The target is an N-acetyltransferase from a Trueperaceae bacterium.

Target sequence: MSRASSSSEPEVKHNPAQQRFEIVLEEGTAVLVYMKVGDTLIFHHTEVPEALEGKGLASLLAKTGLDFVRENHITAGALCPFVKGYVEKHPEYQDLIKLRH

Starting nanobody, numbered sequentially: QVQLQESGGGLVQAGSSLRLACAATGSLDSVDAEGWYRQAPGKQRGMVAIISSGGGTYYADSVKGRFTISRDNAKNTVYLQMNSLKPEDTATYYCHANLIDRGRRTVTLYNYWGQGTQVTVSS

Modelled complex:
């Protein structure tokens, strides 16, 4: 029997039909958006509603998206500034990034 | 609503240049990323070049150094300058735009595609 961790950390859902990872809360929805190009997810937009800022939601989205890329043995592109910065601070994800130039 | 119209395709000799244009109409102040994709018969649609609203660009390895994506905000038009064309560049080229519409509590993402323009490169 598996059970979600007892944590106040919100759940990240993967919405493949909308090509995004999302956290849906009463105050709004935070998103990490990608374009799937072959075997690469190109992360191009991160947005956290103002009411939800300062809660680490963008970092949680980036971690979840990059962990998904690793678990599925595919690669990532870091086009958006937030994911670029996240990978710079978390070098364990740099092997997943297919950077151009 | 946004509509994308490609132009500039045609039949050219190898080594020639073409410039594709993608004119956008509608409400464009929420554009997040735009790009060019191509599809040859029997192949999946593949990315050629992407330009973000912040000006960052990303190119497929096969076109790097030969193709340049650029944007004219005054004309709401994205261009693909294609130099040193090769027969393997033959494909239908599609313009793509990703737009973000922000509501009070939600973010809605829209993907828009053009109808495609044919580029044929003969040897």
């Amino acid at each position: 029997m598996s059970r979600a961790s007892s944590s106040s950390e919100p759940e990240v859902k993967h919405n493949p039909a909308q090509q995004r990872f999302e956290i849906v809360l009463e105050e709004g929805t935070a998103v990490l958006v990608y374009m799937k190009v072959g075997d690469t997810l190109i992360f191009h937009h991160t947005e956290v509603p103002e009411a939800l800022e300062g809660k680490g939601l963008a970092s949680l989205l980036a971690k979840t998206g990059l962990d998904f890329v690793r678990e599925n043995h595919i690669t990532a592109g870091a086009l958006c500034p937030f994911v670029k910065g996240y990978v710079e601070k978390h070098p364990e994800y740099q092997d997943l990034i297919k950077l151009r130039h | 609503q946004v509509q994308l119209q490609e132009s500039g395709g045609g039949l050219v000799q190898a080594g020639s240049s073409l410039r594709l244009a993608c004119a956008a109409t509608g409400s464009l102040d929420s554009v997040d990323a735009e790009g060019w994709y191509r599809q040859a018969p029997g192949k999946q649609r593949g990315m050629v070049a992407i330009i973000s609203s912040g000006g960052g660009t990303y190119y497929a390895d096969s076109v790097k150094g030969r193709f340049t994506i650029s944007r004219d905000n005054a004309k709401n038009t994205v261009y693909l300058q294609m130099n040193s064309l090769k027969p393997e560049d033959t494909a239908t080229y599609y313009c793509h735009a990703n737009l973000i519409d922000r509501g009070r509590r939600t973010v809605t993402l829209y993907n828009y595609w053009g109808q495609g323009t044919q580029v044929t490169v003969s040897s």

All structures and outcomes here are computed, and none has been tested experimentally.

## Step 1: Positions 33 and 58

We begin with Ala33Met in the binder's CDR1 and Tyr58Asp in CDR2. The prediction: reduced binding. In the starting design, Ala33 only grazes the target's Met35 and His44, while Tyr58 rests against its Ile42 and Arg100 and hydrogen-bonds to its Lys98 backbone. The variant cannot be placed reliably. Aspartate probably makes a poor replacement for a ring beside isoleucine, though methionine may contribute too.

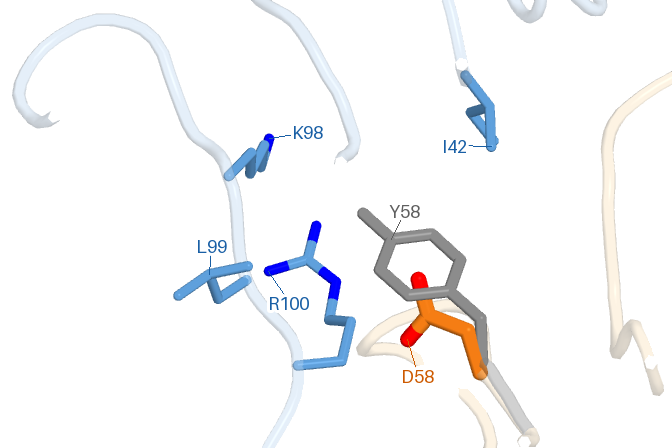
Tyr58Asp overlaid on the earlier pose near Ile42, Lys98 and Arg100, with the old side chain gray, the new one orange and target residues blue. Only one of the repeated predictions is pictured each time, with dashes for its possible hydrogen bonds; the text counts only contacts that most of the models share.

## Step 2: All three loops

With Asp32Ser, Ala33Val, Gly54Ser and Ile100Val in place, the target is predicted to be engaged better than by the starting design. Ser32 trades aspartate's hydrogen bond to the target's His45 for one to the His44 backbone, and still bonds to His44 itself. Val33 fills out against the target's Met35 and His44, Ser54 reaches its Pro81, and Val100 keeps the contact with its His45. A closer fit from small side chains may explain the gain. All four mutations are carried forward.

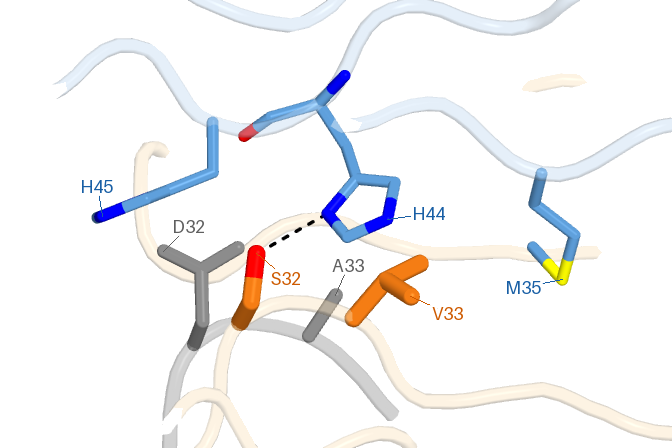
Asp32Ser and Ala33Val beside the target's Met35, His44 and His45.

## Step 3: Positions 56 and 58

With Gly56Gln and Tyr58Arg installed, the binder is expected to be far inferior to the best design so far. Gly56 only brushes the target's Leu79, whereas Tyr58 lies against its Ile42, Leu79, Lys98 and Arg100. No dependable pose emerges for the variant. Arginine would bring positive charge to an already positive patch, and glutamine may crowd the loop.

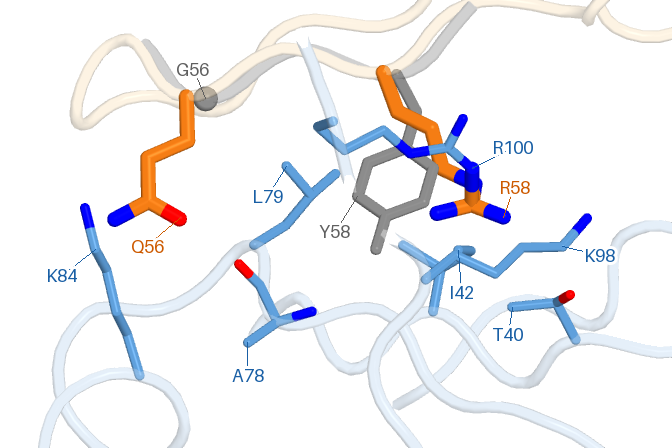
Tyr58Arg and Gly56Gln with the target's Ile42, Leu79, Lys98 and Arg100.

## Step 4: Positions 33, 50, 98 and 107

Next come Val33Tyr, Ile50Phe, Asn98Leu and Val107Asp. The prediction: greatly reduced binding. Before the change, Val33 and Ile50 together cover the target's Met35, Ile42, His44 and Leu79, Asn98 skims its His44, and Val107 meets its Val31. The model finds no convincing arrangement afterward. Two added rings may overfill the contact, and aspartate probably suits a valine neighbor poorly.

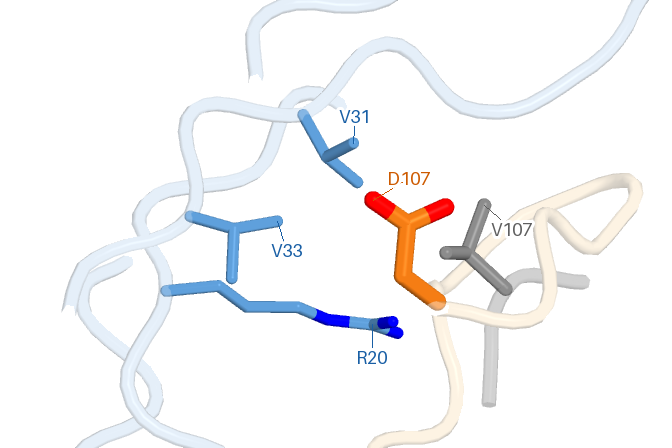
Val107Asp overlaid on the earlier pose near the target's Arg20, Val31 and Val33.

## Step 5: Positions 105 and 106

With Arg105Lys and Thr106Asp in CDR3, the modelled engagement is better than for the best design so far. Thr106 has no lasting contact, but Asp106 forms a salt bridge with the target's Arg20. Lys105 keeps a hydrogen bond to the target's Glu26 backbone, lies against its Gly28 and pairs backbone to backbone with its Thr29. The new charge pair is a plausible source of the gain, and both mutations are kept.

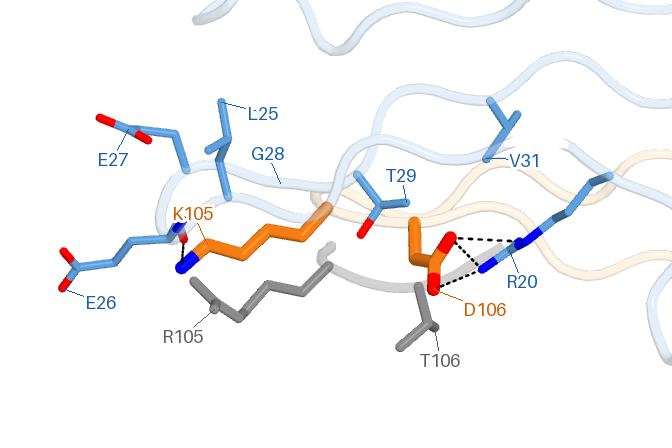
Arg105Lys and Thr106Asp near the target's Arg20, Glu26, Gly28 and Thr29.

## Step 6: Positions 28 and 105

Leu28Thr and Lys105Gly give what is predicted to be an inferior binder. The binder's position 28 makes no steady contact either way. Gly105 loses lysine's hydrogen bonds to the target's Glu26 and Thr29 and only skims its Gly28 and Thr29. Glycine's flexibility may loosen the backbone pairing.

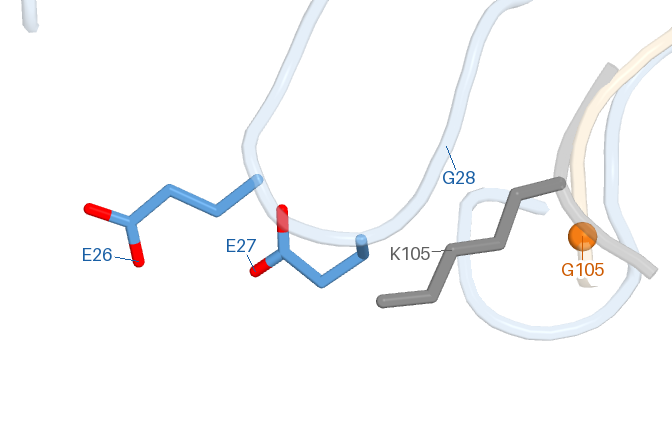
Lys105Gly beside the target's Glu26, Glu27 and Gly28.

## Step 7: Positions 98 and 102

Now we try Asn98Arg and Arg102Phe in CDR3. The prediction: essentially unchanged binding. Where asparagine grazes the target's His44, Arg98 hydrogen-bonds to it, to Gln19 and to the Tyr34 backbone. Phe102 gives up a salt bridge with the target's Glu47 but spreads across its Thr29, Val31, Glu47, Val48 and Pro49. Gains and losses may cancel, so more contacts need not mean a better design. Neither mutation is kept.

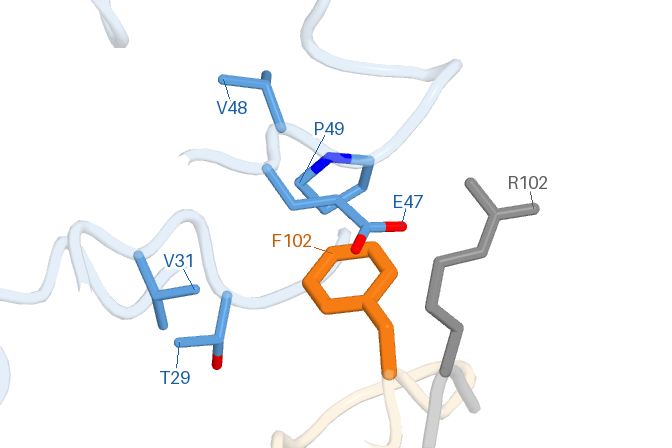
Arg102Phe against the target's Thr29, Val31, Glu47, Val48 and Pro49.

## Step 8: Positions 96 and 106

With His96Gln and Asp106Thr, the target is predicted to be engaged less well than by the best design so far. Position 96 is only lightly in touch with the target's Met35, before and after. Thr106 loses the salt bridge to the target's Arg20, which seems the likelier cost.

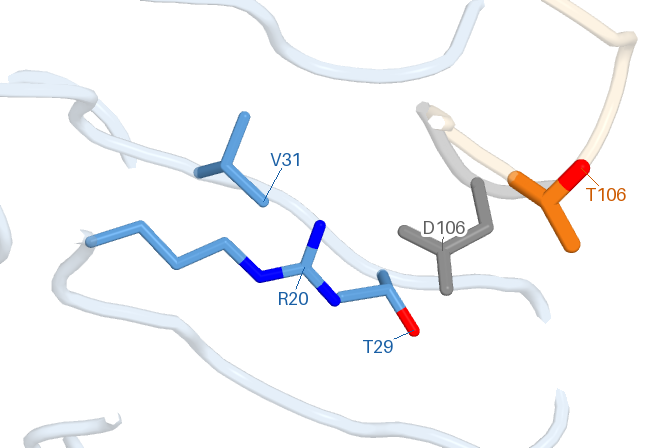
Asp106Thr near the target's Arg20, Thr29 and Val31.

## Step 9: Positions 52 and 106

Carrying Ser52Val and Asp106Lys, the binder is expected to prove inferior. Val52 keeps serine's contact with the target's Leu79 and adds one with its His44. Lys106, however, finds no steady partner. Replacing an attraction to the target's Arg20 with a like charge probably outweighs the added packing.

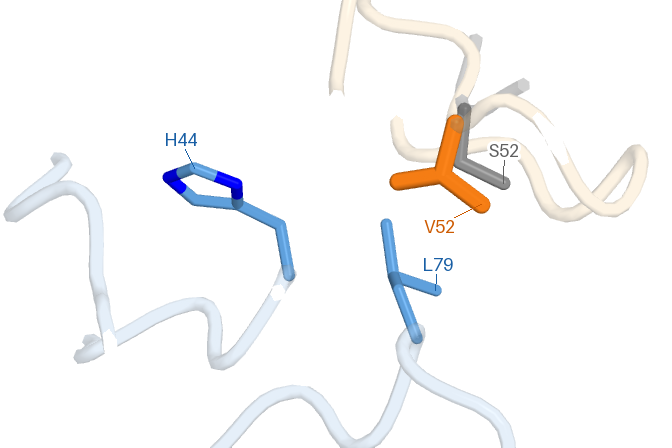
Ser52Val beside the target's His44 and Leu79.

## Step 10: Positions 33 and 107

This step tests Val33Met and Val107Pro. The prediction: weaker binding. Met33 meets the same target residues as valine, and Pro107 keeps the backbone hydrogen bond to the target's Arg20 while adding contact with its Thr29. Elsewhere, the binder's Ser32 loses both bonds to the target's His44, and framework Asp61 loses a salt bridge to the target's Lys98. The cost may lie in these indirect shifts.

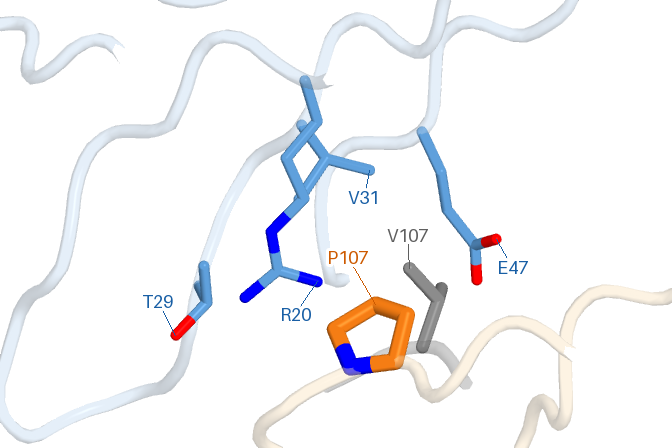
Val107Pro near the target's Arg20, Thr29, Val31 and Glu47.

## Step 11: Positions 32, 54, 98 and 106

With Ser32Arg, Ser54Asp, Asn98Leu and Asp106Arg in place, predicted engagement falls below that of the best design so far. Asp54 gains a salt bridge with the target's Lys84, and Leu98 settles against its His44. But Arg32 loses serine's hydrogen bonds to that histidine, and Arg106 loses the pairing with the target's Arg20. The new contacts apparently do not compensate.

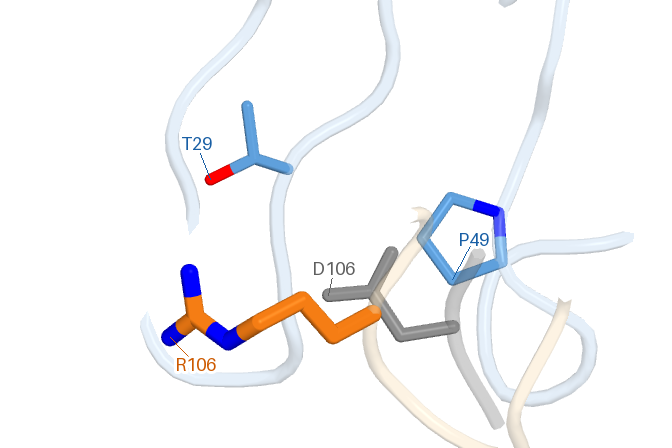
Asp106Arg near the target's Thr29 and Pro49, with the old binder overlaid on the new pose.

## Step 12: Positions 52 and 56

With Ser52Leu and Gly56Phe installed, the model predicts an inferior binder. Leu52 touches the target's Leu79 just as serine does, and Phe56 reaches its His101. Meanwhile, the binder's Ile50 and Tyr58 lose contact with the target's Leu79 and Lys98, respectively. The extra bulk may displace useful neighbors in CDR2.

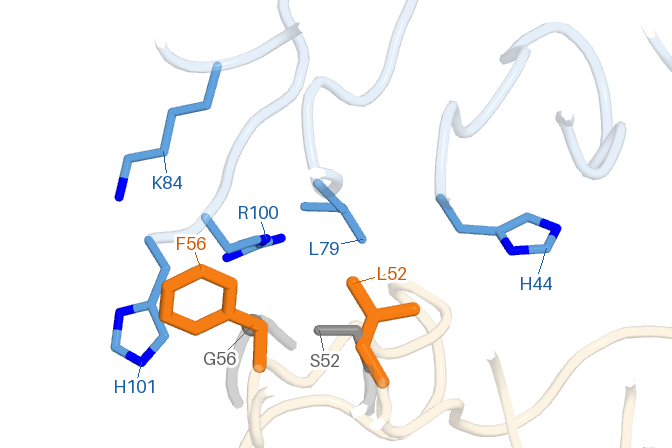
Gly56Phe and Ser52Leu near the target's His44, Leu79 and His101.

## Step 13: Positions 32, 102, 104 and 106

Here we combine Ser32Arg, Arg102Lys, Arg104Gly and Asp106Ser. The prediction: reduced binding. Lys102 preserves the salt bridge with the target's Glu47, and Gly104 gives up only a glancing contact with its Pro49. The likelier costs are Arg32, which lacks the bonds to the target's His44, and Ser106, which no longer holds its Arg20.

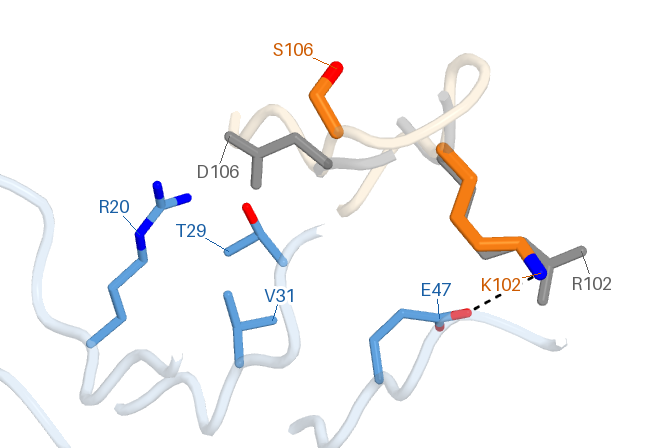
Arg102Lys and Asp106Ser near the target's Arg20 and Glu47.

## Step 14: Positions 58 and 109

With Tyr58Glu and Leu109Tyr, the target is predicted to be engaged far worse than by the best design so far. Glu58 leaves the target's Ile42 and Lys98 for its Leu79 and Leu99, and the binder's Asp61 loses its salt bridge. Tyr109 keeps leucine's contact with the target's Val33 and adds a hydrogen bond to its Gln18 backbone. As in steps 1 and 3, a charge replacing the ring at 58 is a suspect.

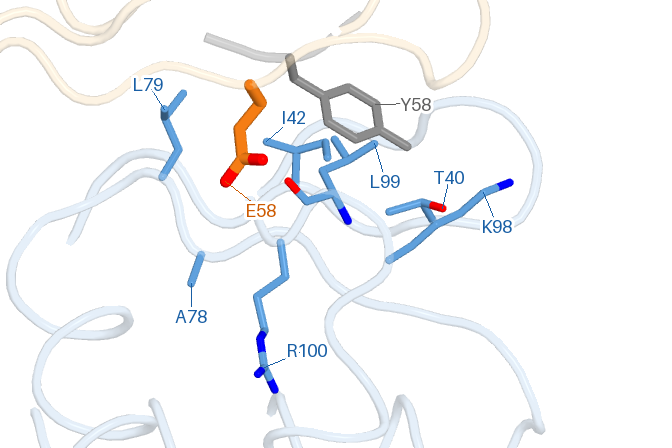
Tyr58Glu among the target's Ile42, Leu79, Lys98 and Leu99.

## Step 15: Positions 58 and 109 again

With Tyr58Phe and Leu109Thr installed, the binder is expected to be superior. Phe58 stays against the target's Ile42 and Lys98 but loses tyrosine's hydrogen bond, suggesting that the ring matters more than the hydroxyl. Thr109 has only faint contact with the target's Val33. These contacts do not explain the gain. Both mutations join the best design so far.

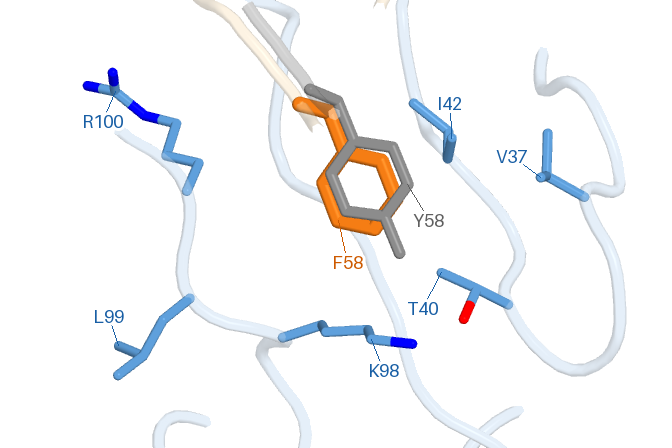
Tyr58Phe beside the target's Ile42 and Lys98.

## Step 16: Positions 56 and 105

We turn to Gly56Ser and Lys105Gly. The prediction: weaker binding. Ser56 firms up contact with the target's Leu79 and hydrogen-bonds to its Lys84. Gly105 gives up lysine's contacts with the target's Glu27 and Gly28 and the backbone pairing with its Thr29. As in step 6, glycine seems to loosen this part of CDR3.

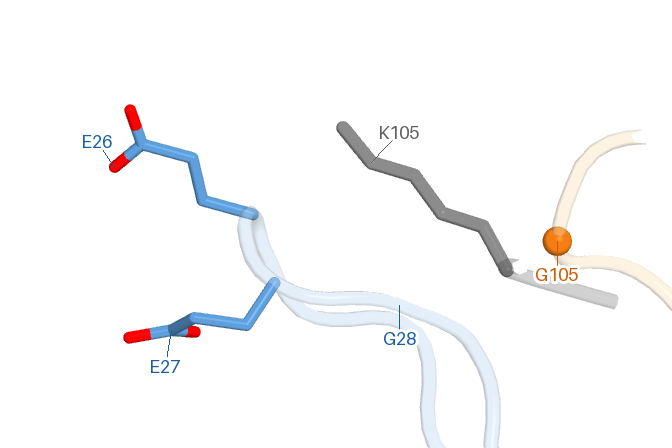
Lys105Gly near the target's Glu26, Glu27 and Gly28.

## Step 17: Positions 58 and 106

With Phe58Leu and Asp106Gln in place, modelled engagement is worse than for the best design so far. Leu58 keeps contact with the target's Ile42 but trades its Lys98 for Leu99. Neutral Gln106 loses the salt bridge, and neighboring Lys105 loses its backbone pairing with the target's Thr29. Either mutation could be responsible.

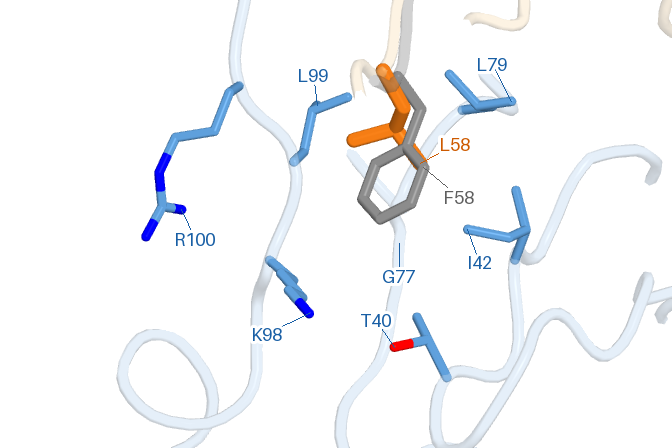
Phe58Leu among the target's Ile42, Lys98 and Leu99.

## What the predictions favor

The best design overall comes from step 15 and combines Asp32Ser, Ala33Val, Gly54Ser, Tyr58Phe, Ile100Val, Arg105Lys, Thr106Asp and Leu109Thr. It is predicted to bind far better than the start, with moderate confidence in the modelled interface.

Final sequence: QVQLQESGGGLVQAGSSLRLACAATGSLDSVSVEGWYRQAPGKQRGMVAIISSSGGTFYADSVKGRFTISRDNAKNTVYLQMNSLKPEDTATYYCHANLVDRGRKDVTTYNYWGQGTQVTVSS

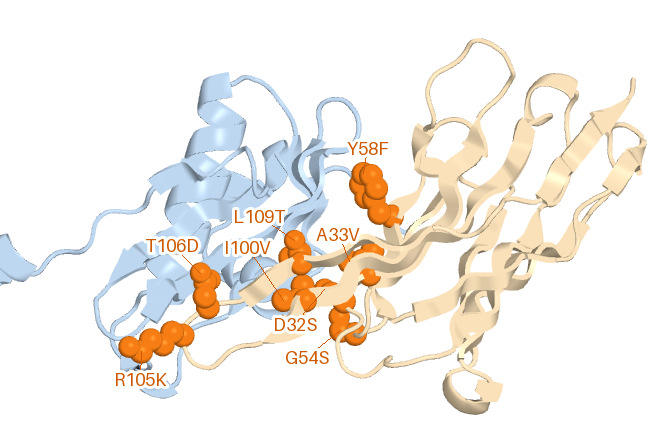
The final complex, with the target pale blue, the binder pale orange and side chains that differ from the start as orange spheres.

Because mutations always come in groups, preferences at single positions are inferences. In CDR1, the predictions favor small residues: serine at 32 to hydrogen-bond with the target's His44, and valine at 33 against its Met35 and His44. In CDR2, they favor an aromatic ring at 58 against the target's Ile42 and Lys98, with Ile50 and Ser52 covering its Leu79. Framework Asp61 adds a salt bridge to the target's Lys98.

In CDR3, they favor aspartate at 106 facing the target's Arg20, lysine at 105 pairing with its Thr29 backbone, and valines at 100 and 107 against its His45 and Val31. Arg102 pairs with the target's Glu47, although a variant with phenylalanine there and arginine at 98 fares about as well.

The predictions argue against charge at 58, glycine at 105, loss of the acid at 106, and bulky side chains at 32, 33, 52 or 56.